# Designing a minibinder against a bacterial protein kinase

The target is a serine/threonine protein kinase from an Acidobacteriota bacterium, and the sequence used may be just one domain of it.

Target sequence: MIIDQHKDFEINSANLKLIRAFAREAISAAPELESTKDDLVLALAEAAQNVVKHAYNGNASTDKMRVHIKYDNKVFTMELYDKGTPVVPANIKPRKLDDIKAGGLGTFFIGQIMDEVVFKTNREDWVNHLILIKKY

The binder is a 92-residue miniprotein.

Starting design: MPDEERVEFRIRVPEFVSRLAERTADAVKRKYAEHFPDQDHEGFFSMEIRDDEAEGTTLFTFTVAERHRSLGRLILANLEFIERIAEAEAAQ

The site combines helices and a loop. On the target's helices, R20, E46 and Q49 form a polar patch around L42, while L105, F108 and F109 offer a hydrophobic surface. The target's loop presents P94, K96, L97, I100 and K101. The binder approaches mainly through two helices, called helix 1 and helix 2.

All structures and binding changes described here are computational predictions, not experimental observations. Each round mutates the binder and compares the result with the running best, which is initially the starting design.

Round 1. F16Y and L20Q alter a loop residue that grazes target L97 and a helix 1 residue that lies against target I100 and K101. Predicted binding is about the same, so the starting design stays. Y16 finds no lasting partner, while Q20 gives up target I100 but hydrogen-bonds to the backbone of target L97. Gains and losses of packing elsewhere may also cancel out.

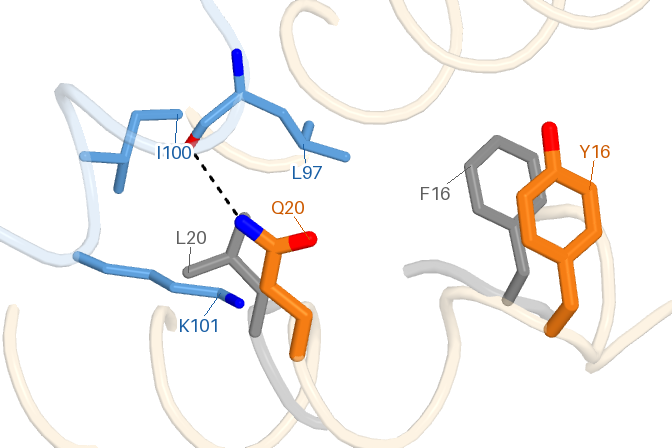
L20Q and F16Y near target L97, I100 and K101, with old side chains in gray, new ones in orange and target residues in blue. In every panel, a dashed line is a polar contact in that particular model; some don't hold up in repeat predictions, and the text doesn't count them.

Round 2. Y32F removes a hydroxyl from a helix 1 residue touching target L42, and F81I replaces a helix 2 ring that rests on target P94. The pair ranks level with the running best and is not kept. The variant cannot be placed reliably on the target, so the tie says little about either side chain.

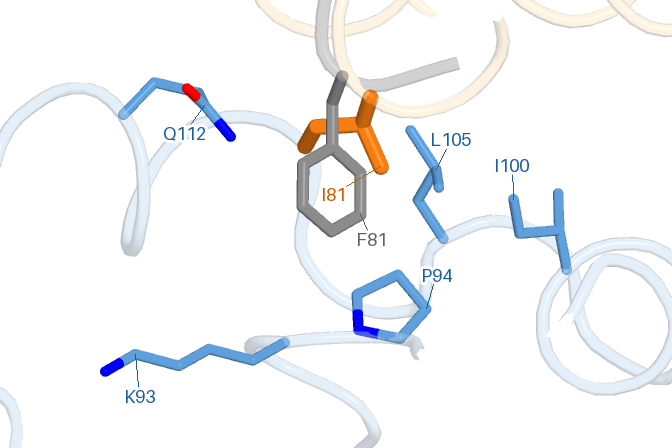
F81I beside target P94, I100, L105 and Q112.

Round 3. A27N and E34K both fall in helix 1, where A27 meets target L105 and E34 only brushes target R20 and Q49. This design is predicted to bind worse, and its position on the target is uncertain. A polar asparagine may suit the leucine surface poorly, although the lysine could also be responsible.

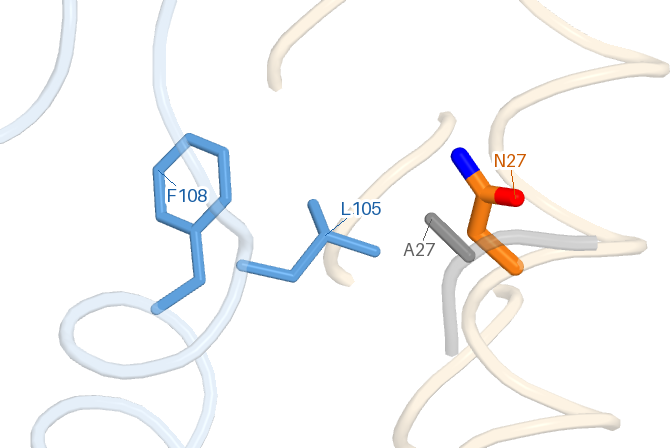
A27N with target L105 and F108.

Round 4. V17M changes a loop residue in contact with target L97, and N78Y enlarges a helix 2 residue next to target F108. The mutations are predicted to strengthen binding greatly, and both enter the running best. Y78 reaches target L105 as well as F108, whereas M17 has no regular partner. Nearby, binder V28 gains target F109 and binder K31 gains target L105. An aromatic ring plausibly covers this hydrophobic surface better than a small amide, though the two mutations are not tested separately.

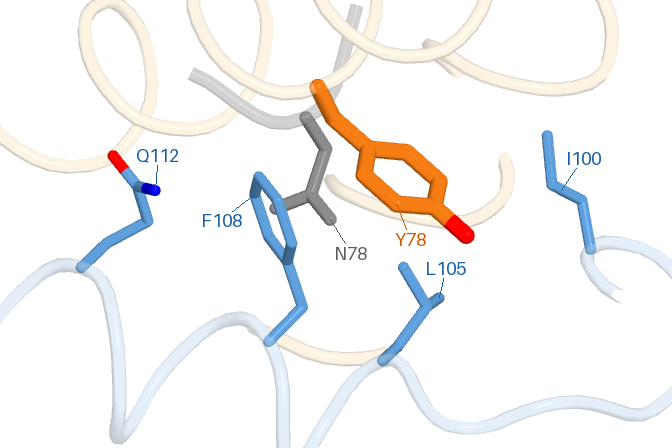
N78Y among target I100, L105, F108 and Q112.

Round 5. A77M and F81V act on helix 2, where A77 now sits against target F108 and Q112, and F81 spans target P94 and F108. The variant underperforms badly in silico and is dropped. No dependable bound structure emerges. Methionine may crowd a tight spot, valine may leave a gap, or both.

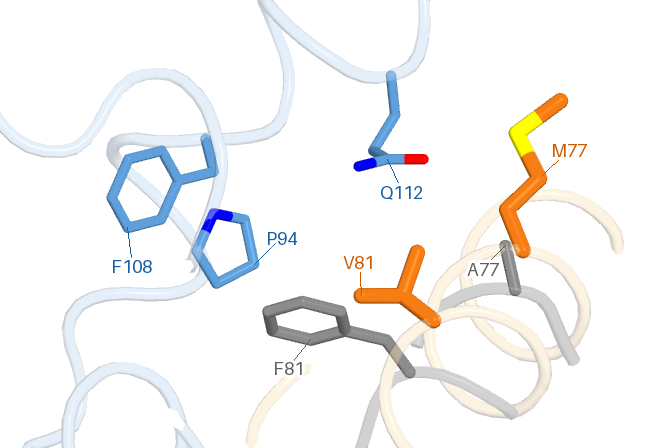
F81V and A77M facing target P94, F108 and Q112.

Round 6. E34S and H35R change neighbors in helix 1. E34 lies near the like charge of target E46, while H35 hydrogen-bonds to target R20 and E46 and nestles against L42 and A45. The design ranks far worse. S34 makes no lasting contact. R35 forms a salt bridge with target E46 and a backbone hydrogen bond to R20, but loses A45, and binder K31 loses its hydrogen bond to target Q49. The compact histidine may fit this patch better, even though the new charges look more complementary.

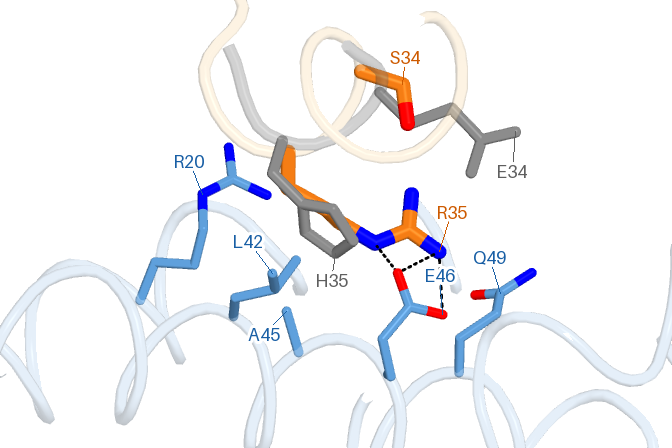
H35R and E34S at target R20, L42, A45, E46 and Q49.

Round 7. I82L and I85V are conservative mutations in helix 2, where I82 touches target I100 and I85 touches target P94, K96 and L97. Predicted binding hardly moves, and the running best stands. L82 adds target L97, while V85 trades P94 for I100. The target's loop seems to accept some reshuffling of aliphatic side chains.

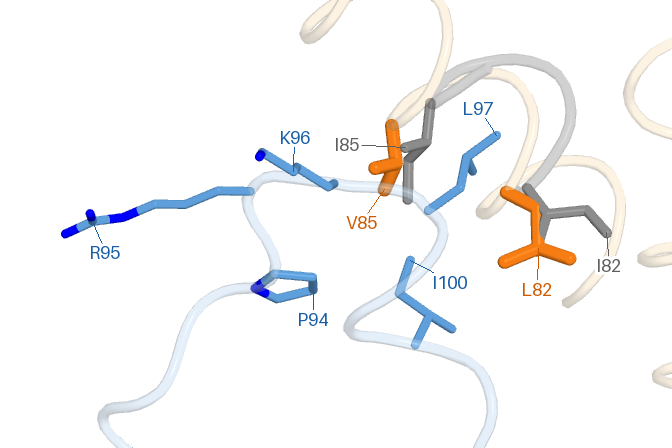
I85V and I82L along target P94, R95, K96, L97 and I100.

Round 8. S70E replaces a helix 2 serine that hydrogen-bonds to target D39, and I85Q makes the residue against target P94, K96 and L97 polar. Together they are predicted to weaken binding sharply, and the binding mode becomes unclear. Glutamate would put a negative charge beside an aspartate, and glutamine would offer the loop less hydrophobic surface. Either could account for the loss.

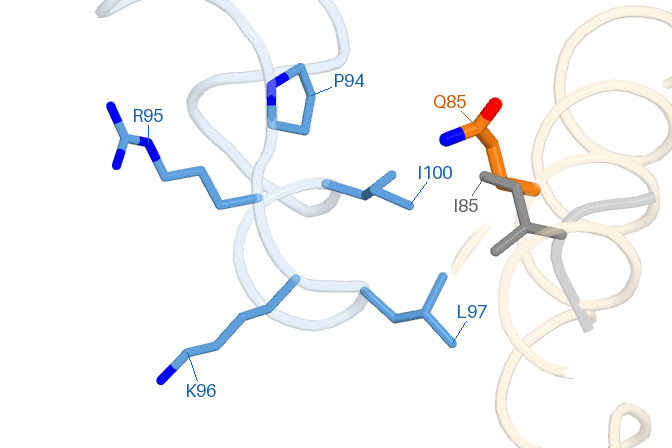
I85Q next to target P94, R95, K96, L97 and I100.

Round 9. S70F removes the hydroxyl that bonds to target D39, and Y78L removes the ring covering target L105 and F108. The result underperforms in silico. F70 lies against target D39, Q112 and I113 but cannot replace the hydrogen bond. L78 keeps target F108 and shifts from L105 to I100, while binder F81 also loses target F108. Hydrophobicity alone appears insufficient at one or both positions.

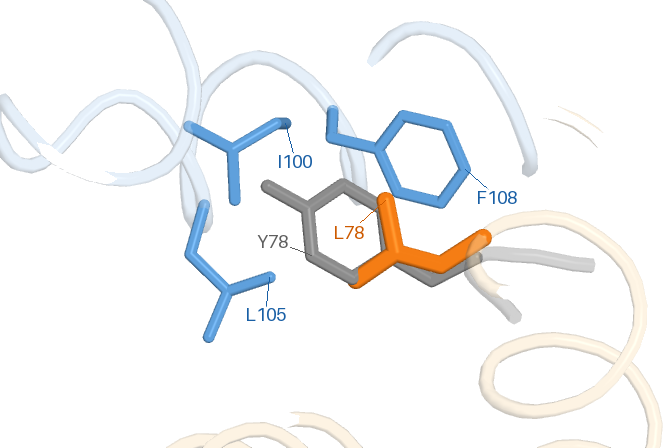
Y78L with target I100, L105 and F108.

Round 10. H35R replaces the histidine bonded to target R20 and E46, and Y78P replaces the tyrosine on target L105 and F108. Much worse binding is predicted, with no trustworthy placement of the binder. Proline lacks the backbone hydrogen that a helix needs, so it may distort helix 2 as well as removing the aromatic contact. The arginine may add to the damage.

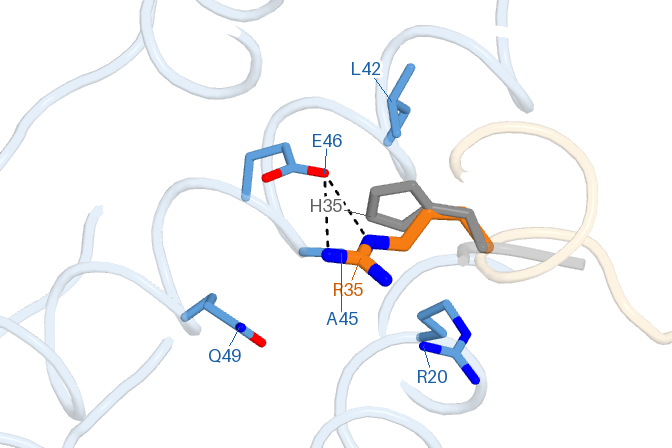
H35R amid target R20, L42, A45, E46 and Q49.

Round 11. E34D shortens the acidic residue near target E46, and A86T enlarges a helix 2 alanine touching target L97. This pair ranks worse. Neither new residue keeps a regular partner, and binder I85 loses target P94. The branched threonine may sit less comfortably against the loop, and both new residues generally favor helices less than those they replace.

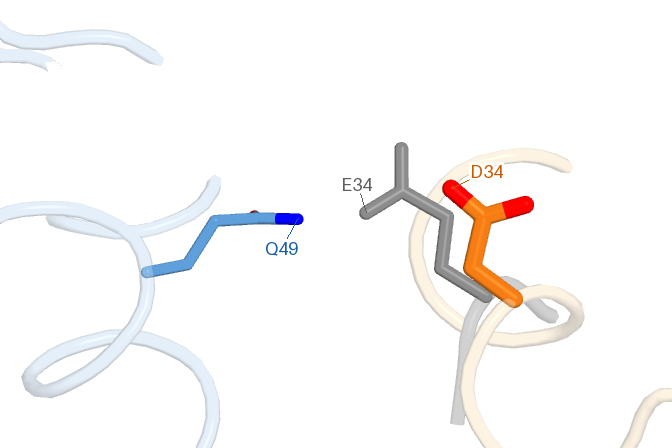
E34D near target Q49.

Round 12. L74I alters a helix 2 leucine lying on target F109 and Q112, while I85V trims the residue on target P94, K96 and L97. The design is predicted to bind worse. I74 retains only target F109, and binder A77 loses target F108. V85 keeps target K96 but moves toward R95 and I100. Because I85V was tolerated in round 7, suspicion falls on the shape of I74, although I82L may have compensated in that round.

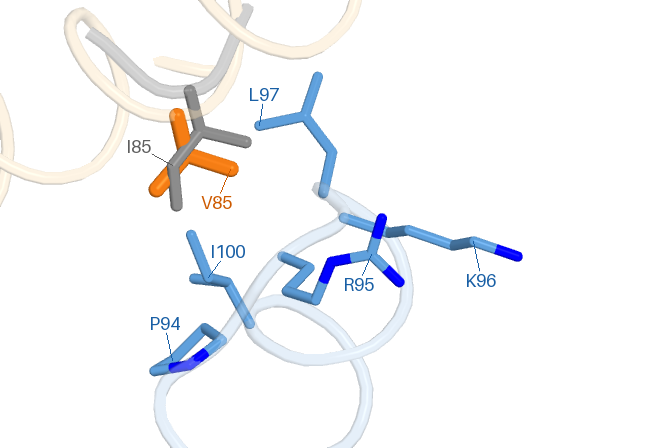
I85V against target P94, R95, K96, L97 and I100.

Round 13. R67H changes a loop residue with no regular target partner, and A77V enlarges the alanine against target F108 and Q112. The mutations are predicted to weaken binding. H67 is likewise unengaged and V77 keeps the alanine's partners, but binder F81 loses target F108. Extra bulk at 77 may disturb the neighboring ring, which would also fit round 5.

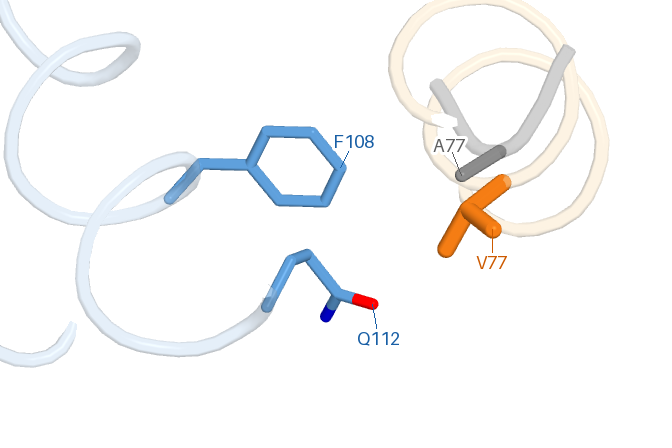
A77V beside target F108 and Q112.

Round 14. E34W and E89W put tryptophans in place of the glutamate near target E46 and a helix 2 glutamate that skims target K96 and L97. The variant ranks worse. W34 reaches target L16, W89 finds no stable partner, and binder I85 loses target K96. Large rings seem to offer little at these margins, though the contacts do not fully explain the decline.

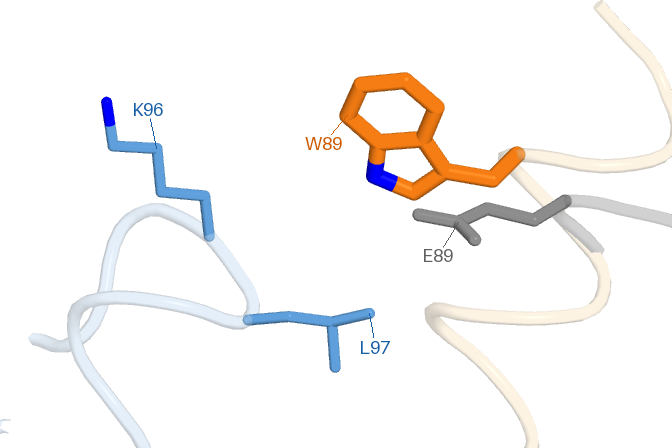
E89W near target K96 and L97.

Round 15. H35R and Y78M replace the histidine at target R20 and E46 and the tyrosine on target L105 and F108. In silico, the combination underperforms. R35 again forms a salt bridge with target E46 and loses A45, while binder K31 loses target Q49. M78, like leucine before it, touches target I100 and F108 but misses L105. The repeated pattern suggests that both original rings fit better than these flexible substitutes.

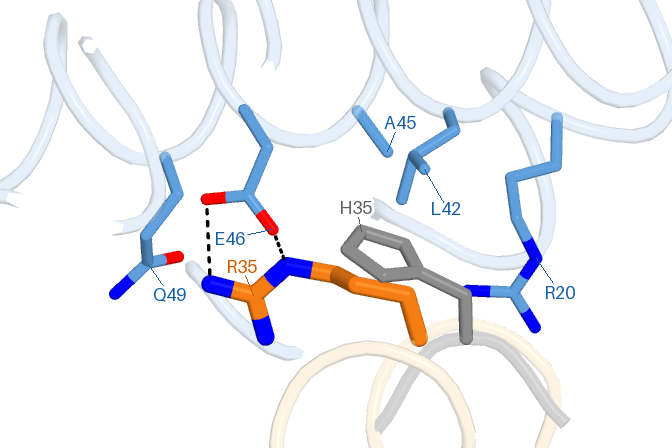
H35R with target R20, L42, A45, E46 and Q49.

Round 16. H35D puts an acid where histidine bonds to target R20 and E46, and Y78N restores the starting residue in place of the ring on target L105 and F108. The design is predicted to bind far worse, and its docking is unresolved. Aspartate could be repelled by target E46, while asparagine presumably surrenders the packing gained in round 4.

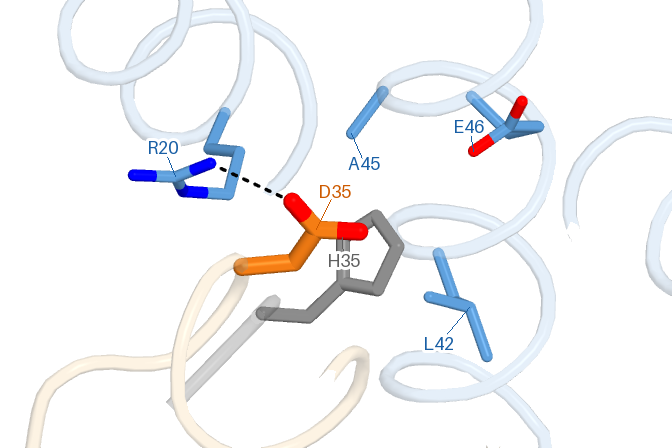
H35D facing target R20, L42, A45 and E46.

Round 17. Y32L and F81V remove aromatic rings that touch target L42 and target P94 and F108, respectively. Weaker binding is predicted. V81 keeps both partners, but L32 loses its hold, and binder V28 and K31 slip off target F109. New hydrogen bonds from binder E34 to target R20 and Q49 apparently do not compensate. Y32 may help seat helix 1, and valine may cover its partners less fully than phenylalanine.

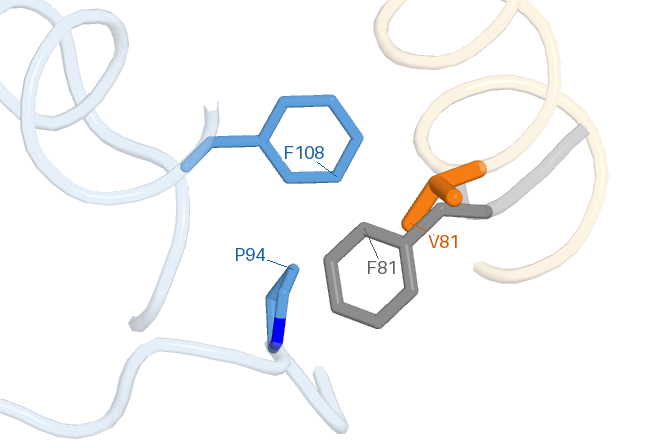
F81V with target P94 and F108.

Round 18. R67K exchanges basic residues at a loop position without a regular partner, and L74E puts a charge where leucine meets target F109 and Q112. The pair ranks far worse and yields no convincing complex. Burying a carboxylate against a phenylalanine is costly, making L74E the likelier cause.

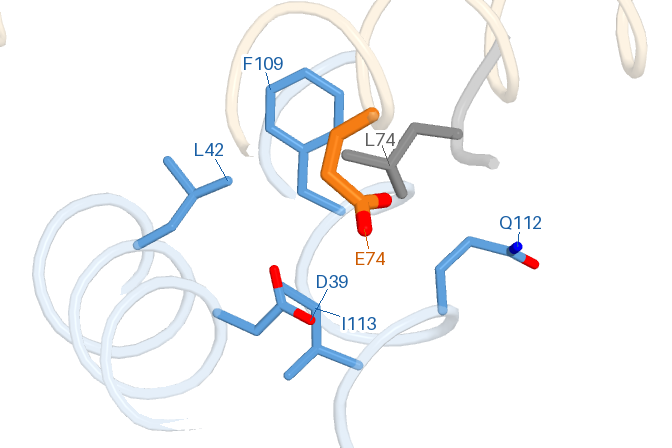
L74E among target D39, L42, F109, Q112 and I113.

Round 19. D3G changes a loop residue near the binder's N-terminus, and T24M lengthens a helix 1 residue. Neither old side chain has a lasting target contact. The design outperforms the running best in silico, and both mutations are kept. G3 remains unengaged, but M24 reaches target I100 and K101, and binder L20 gains target I100. Methionine probably bridges a gap that threonine could not, though a contribution from G3 is not excluded.

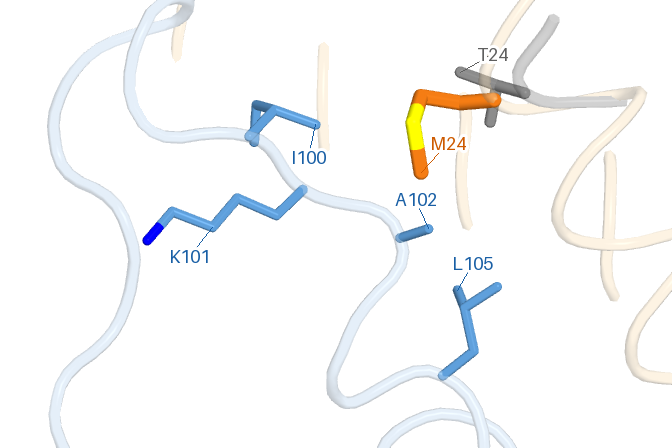
T24M beside target I100, K101, A102 and L105.

The best design overall comes from round 19 and carries D3G, V17M, T24M and N78Y. It ranks far better than the start, and its interface is predicted with confidence.

Final design: MPGEERVEFRIRVPEFMSRLAERMADAVKRKYAEHFPDQDHEGFFSMEIRDDEAEGTTLFTFTVAERHRSLGRLILAYLEFIERIAEAEAAQ

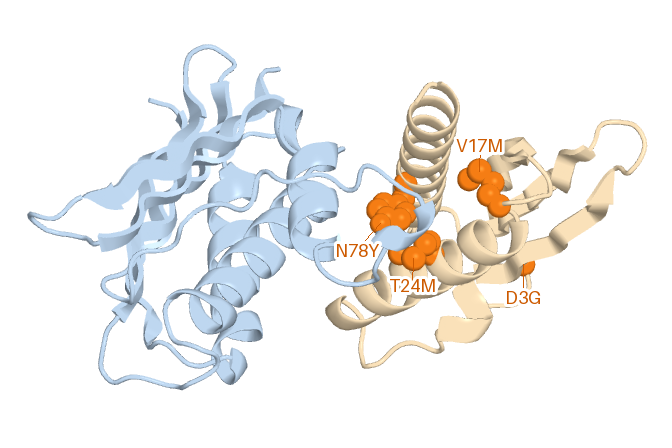
The final complex, with the target in pale blue, the binder in pale orange and side chains that differ from the start as orange spheres.

Because the mutations come in pairs, preferences at single positions remain inferences. The predictions favor close hydrophobic cover of target L105, F108 and F109, using tyrosine at binder position 78, phenylalanine at 81, leucine at 74 and a small alanine at 77, supported by V28 and Y32. Against the target's loop around L97 and I100, they favor nonpolar side chains: methionine at 24, an aliphatic residue at 85 and alanine at 86.

At the polar parts of the site, the predictions favor keeping binder H35 between target R20 and E46, binder K31 paired with target E46 and Q49, and binder S70 bonded to target D39. They disfavor designs with arginine or aspartate at 35, charge at 74, glutamine at 85, added bulk at 70 or 77, or nonaromatic residues at 78. Even binder E34 seems worth keeping despite the like charge nearby, since no design that replaces it ranks better.